Biochemist: The target is sulfite reductase from Hypericibacter, possibly a single domain of it: MTAQIVTANNLLDGAVVYRTPEGRWTTHIGAAQGAAGEAEAKALLAQAEADALHQIVVGPYLVEVEGAPGHWEYKSWRERIRAEGPTVPHDFTPEAEPRRTANGRE

The starting nanobody, numbered sequentially, is: EVQLQASGGGLVQAGGSLRLSCAASRSIAGSYLAGWYRQAPGKQRELVASILRSGSTYYPDSVKGRFAISRDNAENTVYLQMNSLKPEDTAVYYCNTVDSRYRLFWGQGTQVTVSS

Structure prediction before any mutation:
Amino acid sequence: MTAQIVTANNLLDGAVVYRTPEGRWTTHIGAAQGAAGEAEAKALLAQAEADALHQIVVGPYLVEVEGAPGHWEYKSWRERIRAEGPTVPHDFTPEAEPRRTANGRE
Amino acid sequence: EVQLQASGGGLVQAGGSLRLSCAASRSIAGSYLAGWYRQAPGKQRELVASILRSGSTYYPDSVKGRFAISRDNAENTVYLQMNSLKPEDTAVYYCNTVDSRYRLFWGQGTQVTVSS
Repeated sequence: MTAQIVTANNLLDGAVVYRTPEGRWTTHIGAAQGAAGEAEAKALLAQAEADALHQIVVGPYLVEVEGAPGHWEYKSWRERIRAEGPTVPHDFTPEAEPRRTANGRE
Repeated sequence: EVQLQASGGGLVQAGGSLRLSCAASRSIAGSYLAGWYRQAPGKQRELVASILRSGSTYYPDSVKGRFAISRDNAENTVYLQMNSLKPEDTAVYYCNTVDSRYRLFWGQGTQVTVSS
């Protein structure tokens, strides 16, 4: 099935994280809370924005996934690369715009 | 790079007010987030106010209704208005900002002491 989940970056270490039904943040996409409808997705995002106000995460947003709880897969290759791709110095050039971590490690 | 300077602390009687200022060395107009933390001796640093770029704010129950965070983009300053101060508000207060690239910056602390 198609659903939306909330992803963000952990404020302190920049890790790509997903919001769980318990209101925690995990690096394991399968544990993310899914929303099948627009109203549910907006509510999840609002909860995640409150977490940003608590300075737990930065930049929460909805991303589309396929599957079921416990077995989510990205619909977007961009989001898969964001989560799984390494950021290393030789891959980072002045003309390239790789994804940035959401912390002060720059 | 942003450098932050917190000021406005001092000694105040219970029931009194103080306004803390956090002056930034460059524009904060595009900053994602700003906040104030406090740390009493022997305790963990705790968040007491936060404001998003959108203007949304958060306060823990211990200070809600008494503290108000704001920012003045023209003066590159984040404020914390503290009213109805209590002895338990005694702490070193720190400000932080998160810029549009999600980089976190901290200010030096300013001491607030509330006497009974």

Structural biologist: None of these binders has been made or tested, so every structure and binding effect is a prediction.

Biochemist: The first round brings L33E and S50F. What do the old residues touch?

Structural biologist: The binder's Leu33 rests against target Gln55, while its Ser50 contacts target Leu53 and hydrogen-bonds to that residue's backbone. The variant scores far below the start, with no reliable placement. Phenylalanine cannot make that bond, and glutamate may be costly to bury.

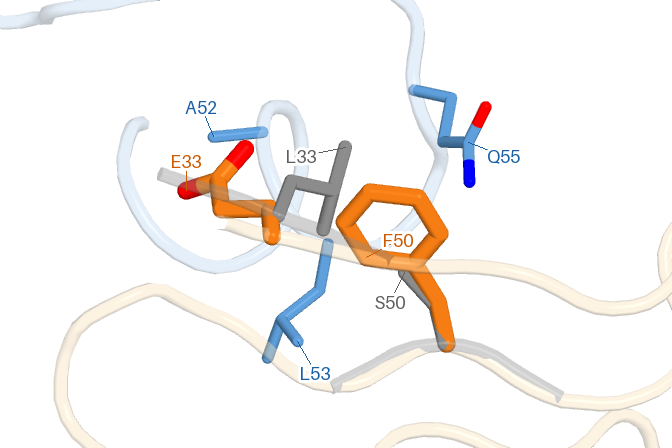
S50F and L33E near target Ala52, Leu53 and Gln55, with old side chains gray, new ones orange and target residues blue. Here and below, any dashes link polar atoms that lie close in one sampled model; the text follows the consensus of the predictions, so the two can differ.

Biochemist: What about G35R with Y58L?

Structural biologist: Gly35 in CDR1 grazes target Gln55, and Tyr58 in CDR2 lies against the target's helical Leu53 and His54. This pair scores far below the incumbent, and its position is uncertain. Arginine may not fit, or leucine may cover less of the helix.

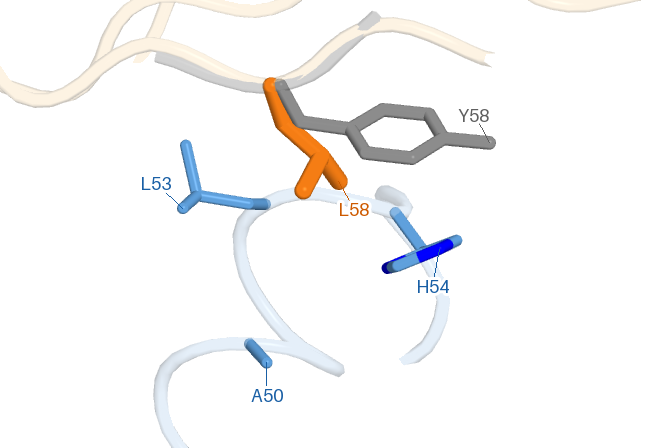
Y58L beside target Leu53 and His54.

Biochemist: And Y58N with Y102S?

Structural biologist: Besides the helix contact of binder Tyr58, this involves Tyr102 in CDR3, which covers the target's loop residues Val58 and Gly59. The result scores far below the incumbent, without a dependable pose. Two small polar groups probably bury much less surface than two rings.

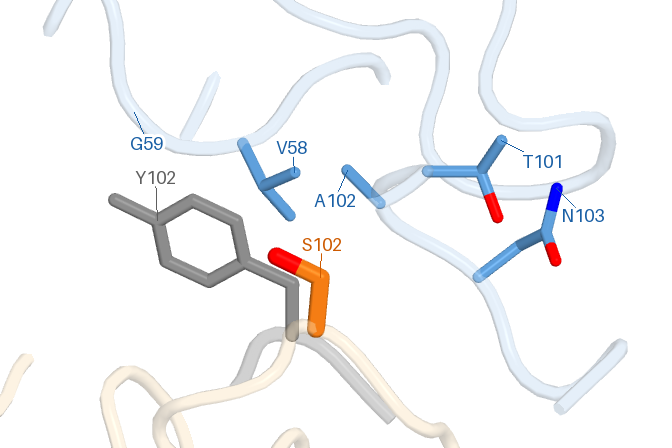
Y102S near target Val58 and Gly59.

Biochemist: Next come S100N, Y102F and L104A, all in CDR3.

Structural biologist: The binder's Ser100 has no steady partner, its Tyr102 covers that target loop, and its Leu104 brushes target Leu12. Together the changes score far below the incumbent, with no clear binding mode. The ring survives, so the lost hydroxyl or shortened leucine might matter.

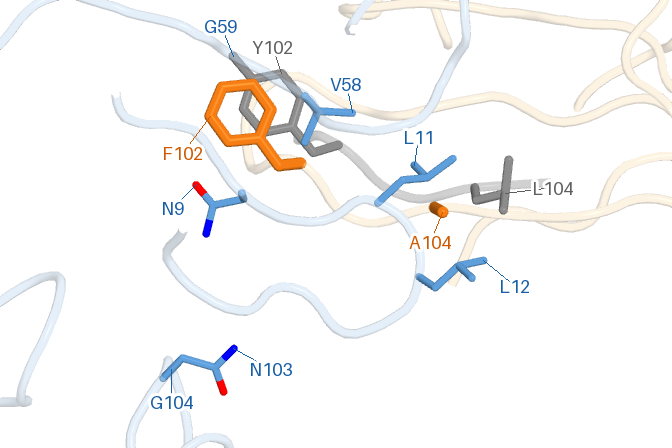
Y102F and L104A near target Leu11, Leu12, Val58 and Gly59.

Biochemist: How do A34V and S54D fare?

Structural biologist: Binder Ala34 just reaches target Gln55, and binder Ser54 has no lasting contact. The variant scores far below the incumbent and cannot be placed confidently. Such sparse contacts don't explain the drop.

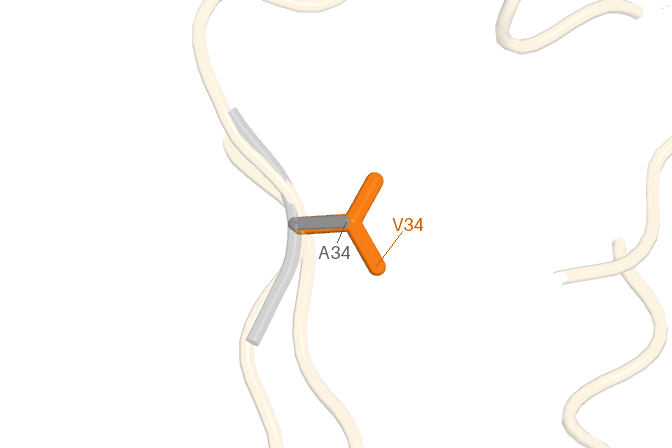
A34V, with no target residue close enough to be drawn.

Biochemist: Now Y32S, I51L and Y102K.

Structural biologist: Tyr32 in CDR1 touches target Ala52 and Val58 and hydrogen-bonds to the backbone of target Gly59. Binder Ile51 has no steady contact, and binder Tyr102 lies over target Val58 and Gly59. This set scores far above the incumbent and replaces it.

Biochemist: What happens at the interface?

Structural biologist: The binder's Ser32 only skims the target loop, its Leu51 still has no partner, and its Lys102 meets target Asn9 and Val58. Meanwhile binder Leu33 and Val98 gain contact with target Val58, and binder Leu52 with target Ala52. Removing the ring at 32 may let these hydrophobic side chains settle closer, though no change is isolated.

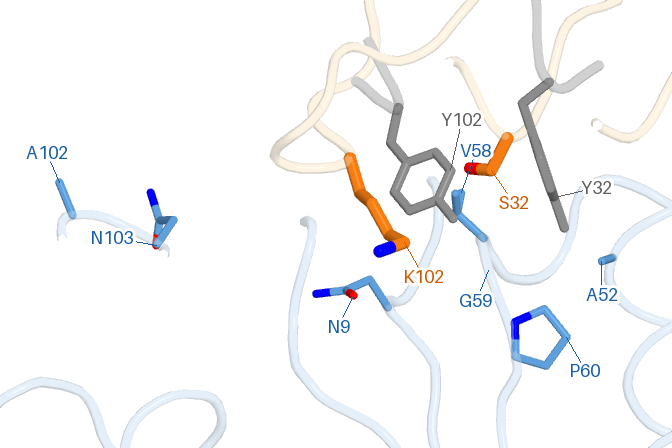
Y102K and Y32S near target Asn9, Ala52, Val58 and Gly59.

Biochemist: On that new design, what do S31A, S100N and K102F do?

Structural biologist: Neither binder serine holds a contact, while Lys102 touches target Asn9 and Val58. The variant scores below the incumbent. Phenylalanine keeps both partners and the other two positions remain unengaged, so the contacts offer no explanation.

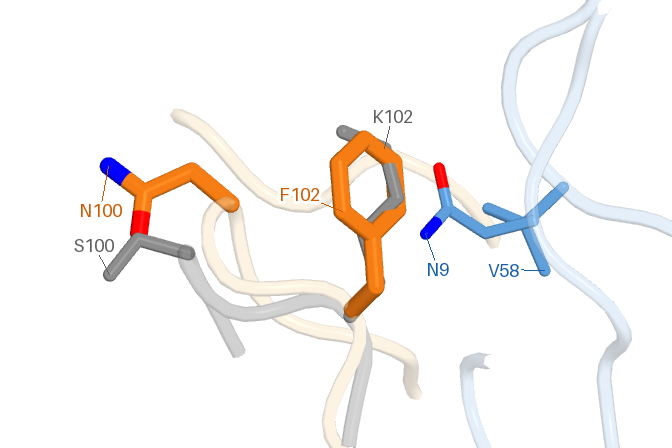
K102F and S100N, with target Asn9 and Val58.

Biochemist: Then S32Y, K102F and L104A?

Structural biologist: Binder Ser32 skims target Val58 and Gly59, binder Lys102 meets target Asn9 and Val58, and binder Leu104 now rests on target Leu11. This combination scores far below the incumbent. The binder's Tyr32 regains its backbone hydrogen bond and its Ser50 bonds to target Gln55, but Phe102 loses target Asn9 and Ala104 hardly reaches target Leu11. Binder Leu33 also loses target Val58, and binder Leu52 loses target Ala52. That fits the idea that a ring at 32 obstructs packing worth more than its hydrogen bond.

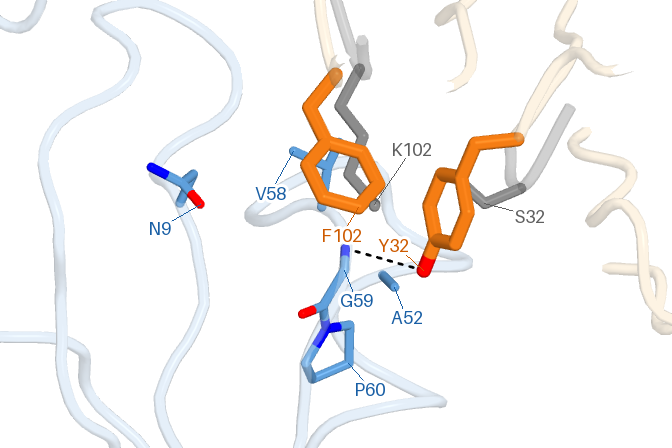
K102F and S32Y near target Asn9, Ala52, Val58 and Gly59.

Biochemist: What of S100D with K102Y?

Structural biologist: Binder Ser100 has no steady partner, and binder Lys102 contacts target Asn9 and Val58. The pair scores above the incumbent and is carried forward. The restored tyrosine spans target Asn9, Val58 and Gly59, although binder Val98 loosens from target Val58. The ring's broader coverage may help. The new aspartate makes no steady contact, but it could contribute by making CDR3 less positive.

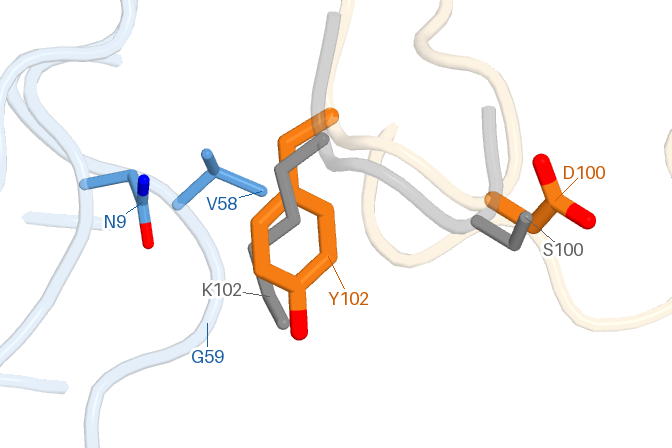
K102Y and S100D, with target Asn9, Val58 and Gly59.

Biochemist: Next are L52I, T57V and L104G.

Structural biologist: The binder's Leu52 sits against target Ala52 and Leu53, its Thr57 grazes target Leu53, and its Leu104 meets target Leu11. These changes score far below the incumbent, leaving the pose unresolved. Glycine removes a hydrophobic contact, and isoleucine's earlier branch may suit the helix poorly.

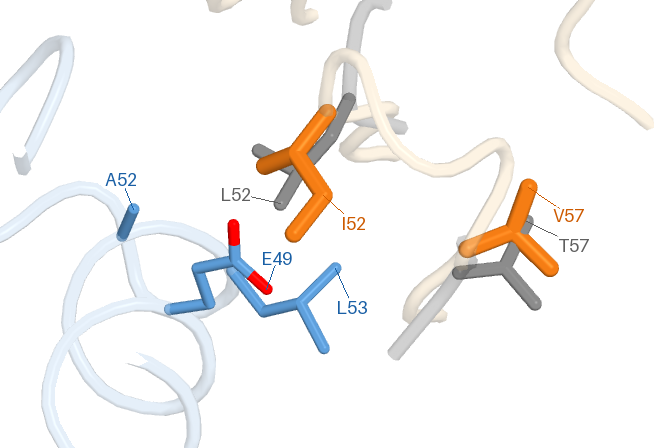
L52I and T57V near target Glu49, Ala52 and Leu53.

Biochemist: And Y58N with L104V?

Structural biologist: Binder Tyr58 covers target Leu53 and His54, and binder Leu104 covers target Leu11. The variant scores far below the incumbent, with no trustworthy placement. Both replacements are shorter and may fall short of their partners.

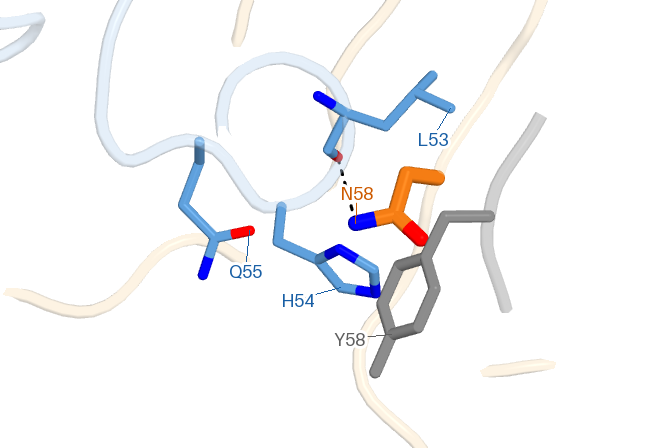
Y58N beside target Leu53, His54 and Gln55.

Biochemist: How about S56A and N96M?

Structural biologist: Ser56 in CDR2 touches target Leu53, and Asn96 in CDR3 hydrogen-bonds to target Gln55. This pair scores far below the incumbent, and no convincing complex emerges. Methionine is a poor substitute for an amide and may leave the target's glutamine short of a partner.

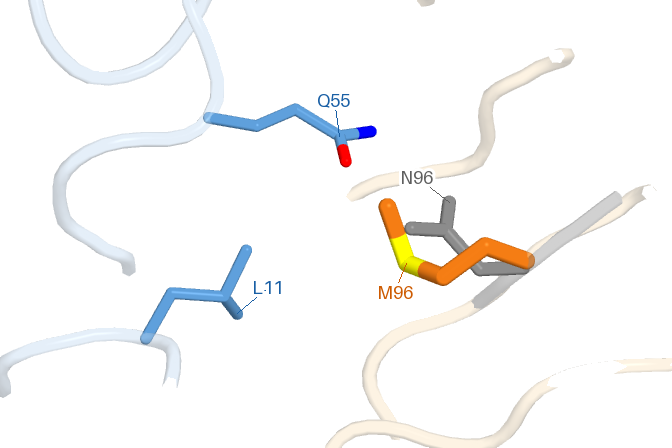
N96M near target Leu11 and Gln55.

Biochemist: Now A34H, G35Q and S50W.

Structural biologist: The backbone of binder Ala34 hydrogen-bonds to target Gln55, which binder Gly35 grazes, and binder Ser50 bonds to the backbone of target Leu53. The trio scores far below the incumbent, its docking uncertain. Three larger side chains probably crowd a spot where the chains approach closely.

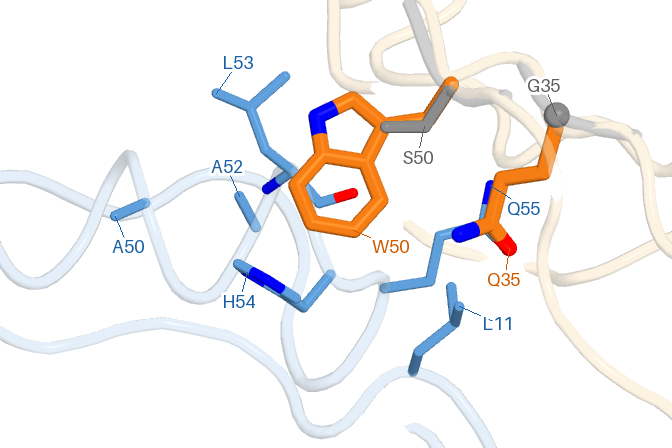
S50W and G35Q near target Leu53, His54 and Gln55.

Biochemist: What do L33G, Y58F and V98I give?

Structural biologist: Binder Leu33 bridges target Leu11 and Val58, which binder Val98 lightly touches, and binder Tyr58 lies along target Leu53 and His54. The variant scores far below the incumbent. The binder's Phe58 keeps both helix contacts and its Ile98 reaches target Leu11, but its Gly33 holds nothing. Target Gln55 also loses its bond to binder Ala34 and its contact with binder Leu47. Losing the bridging leucine is the likeliest cause, though that is an inference.

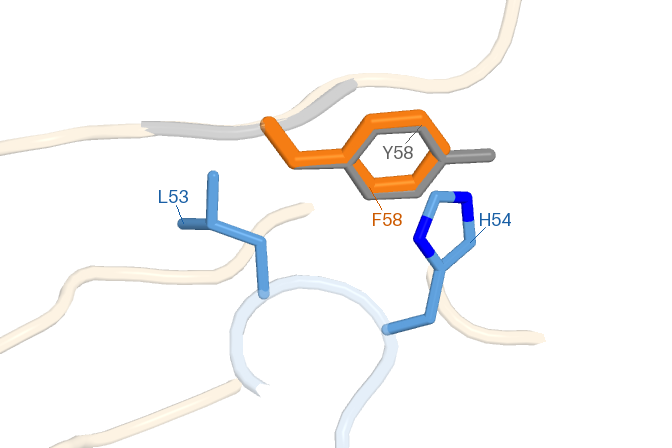
Y58F beside target Leu53 and His54.

Biochemist: And L52W, Y58I and V98F?

Structural biologist: The binder's Leu52 and Tyr58 together cover target Ala52, Leu53 and His54, while its Val98 brushes target Leu11 and Val58. This set scores far below the incumbent, without a credible pose. The two new aromatics may be too bulky, and isoleucine lacks tyrosine's flat face.

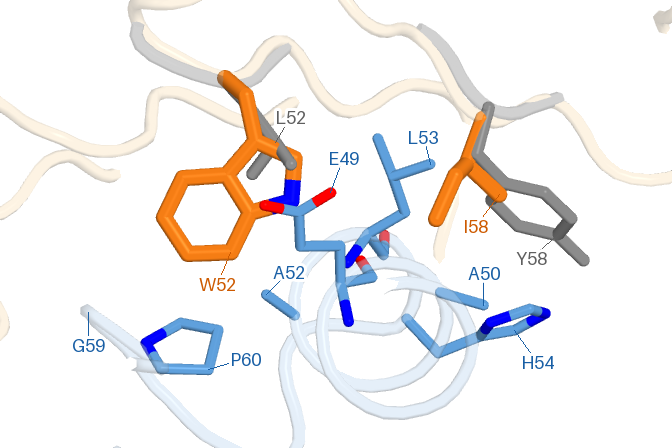
L52W and Y58I near target Ala52, Leu53 and His54.

Biochemist: What about Y58I with Y102Q?

Structural biologist: Binder Tyr58 rests on target Leu53 and His54, and binder Tyr102 spans target Asn9, Val58 and Gly59. The pair scores far below the incumbent and cannot be positioned reliably. Position 102 has done without a ring before, which casts more suspicion on the change at 58.

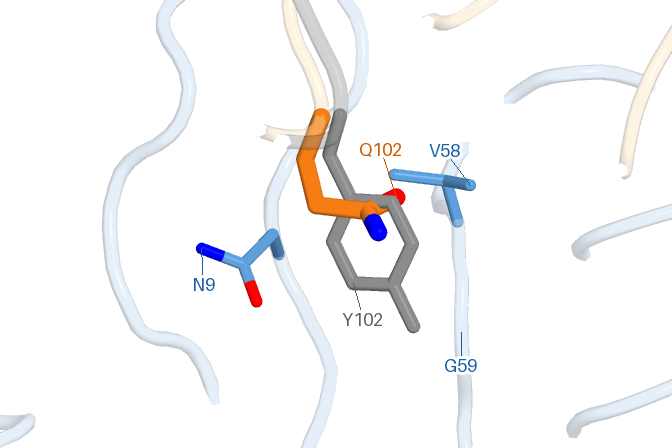
Y102Q near target Asn9, Val58 and Gly59.

Biochemist: Which design comes out best overall?

Structural biologist: The one from round nine, which differs from the start by Y32S, I51L and S100D. It scores far above the start, with a moderately confident predicted interface: EVQLQASGGGLVQAGGSLRLSCAASRSIAGSSLAGWYRQAPGKQRELVASLLRSGSTYYPDSVKGRFAISRDNAENTVYLQMNSLKPEDTAVYYCNTVDDRYRLFWGQGTQVTVSS

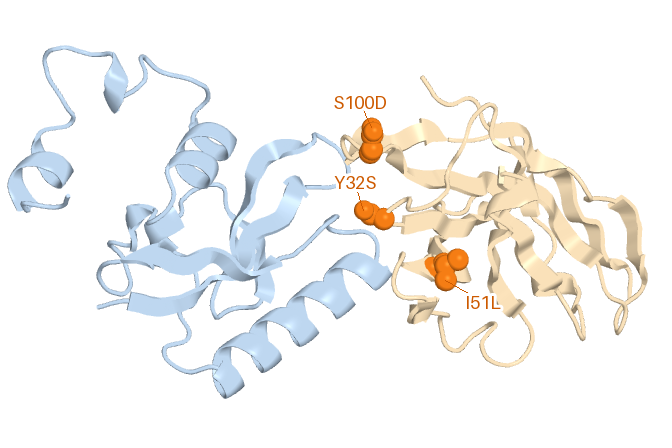
The final complex, with the target pale blue, the binder pale orange and side chains that differ from the start as orange spheres.

Biochemist: So what does this target want from a binder?

Structural biologist: The predictions favor hydrogen-bond partners around target Gln55, supplied by binder Asn96, framework Tyr37 and the Ala34 backbone, with framework Leu47 alongside. The target's helix, from Ala52 to His54, suits binder Leu52, an aromatic ring at 58, and small serines at 50 and 56, the first bonding to the helix backbone.

On the target's loops, they favor binder Leu33 bridging Leu11 and Val58, binder Leu104 against Leu11, and binder Tyr102 across Asn9, Val58 and Gly59, although lysine is tolerated there. A small residue at binder position 32 appears to leave room for this packing.

They disfavor bulk at binder positions 34, 35 and 50, shortening the leucines at 33 and 104, and losing the ring at 58 or the amide at 96. Since every round combines changes, each of these preferences remains an inference.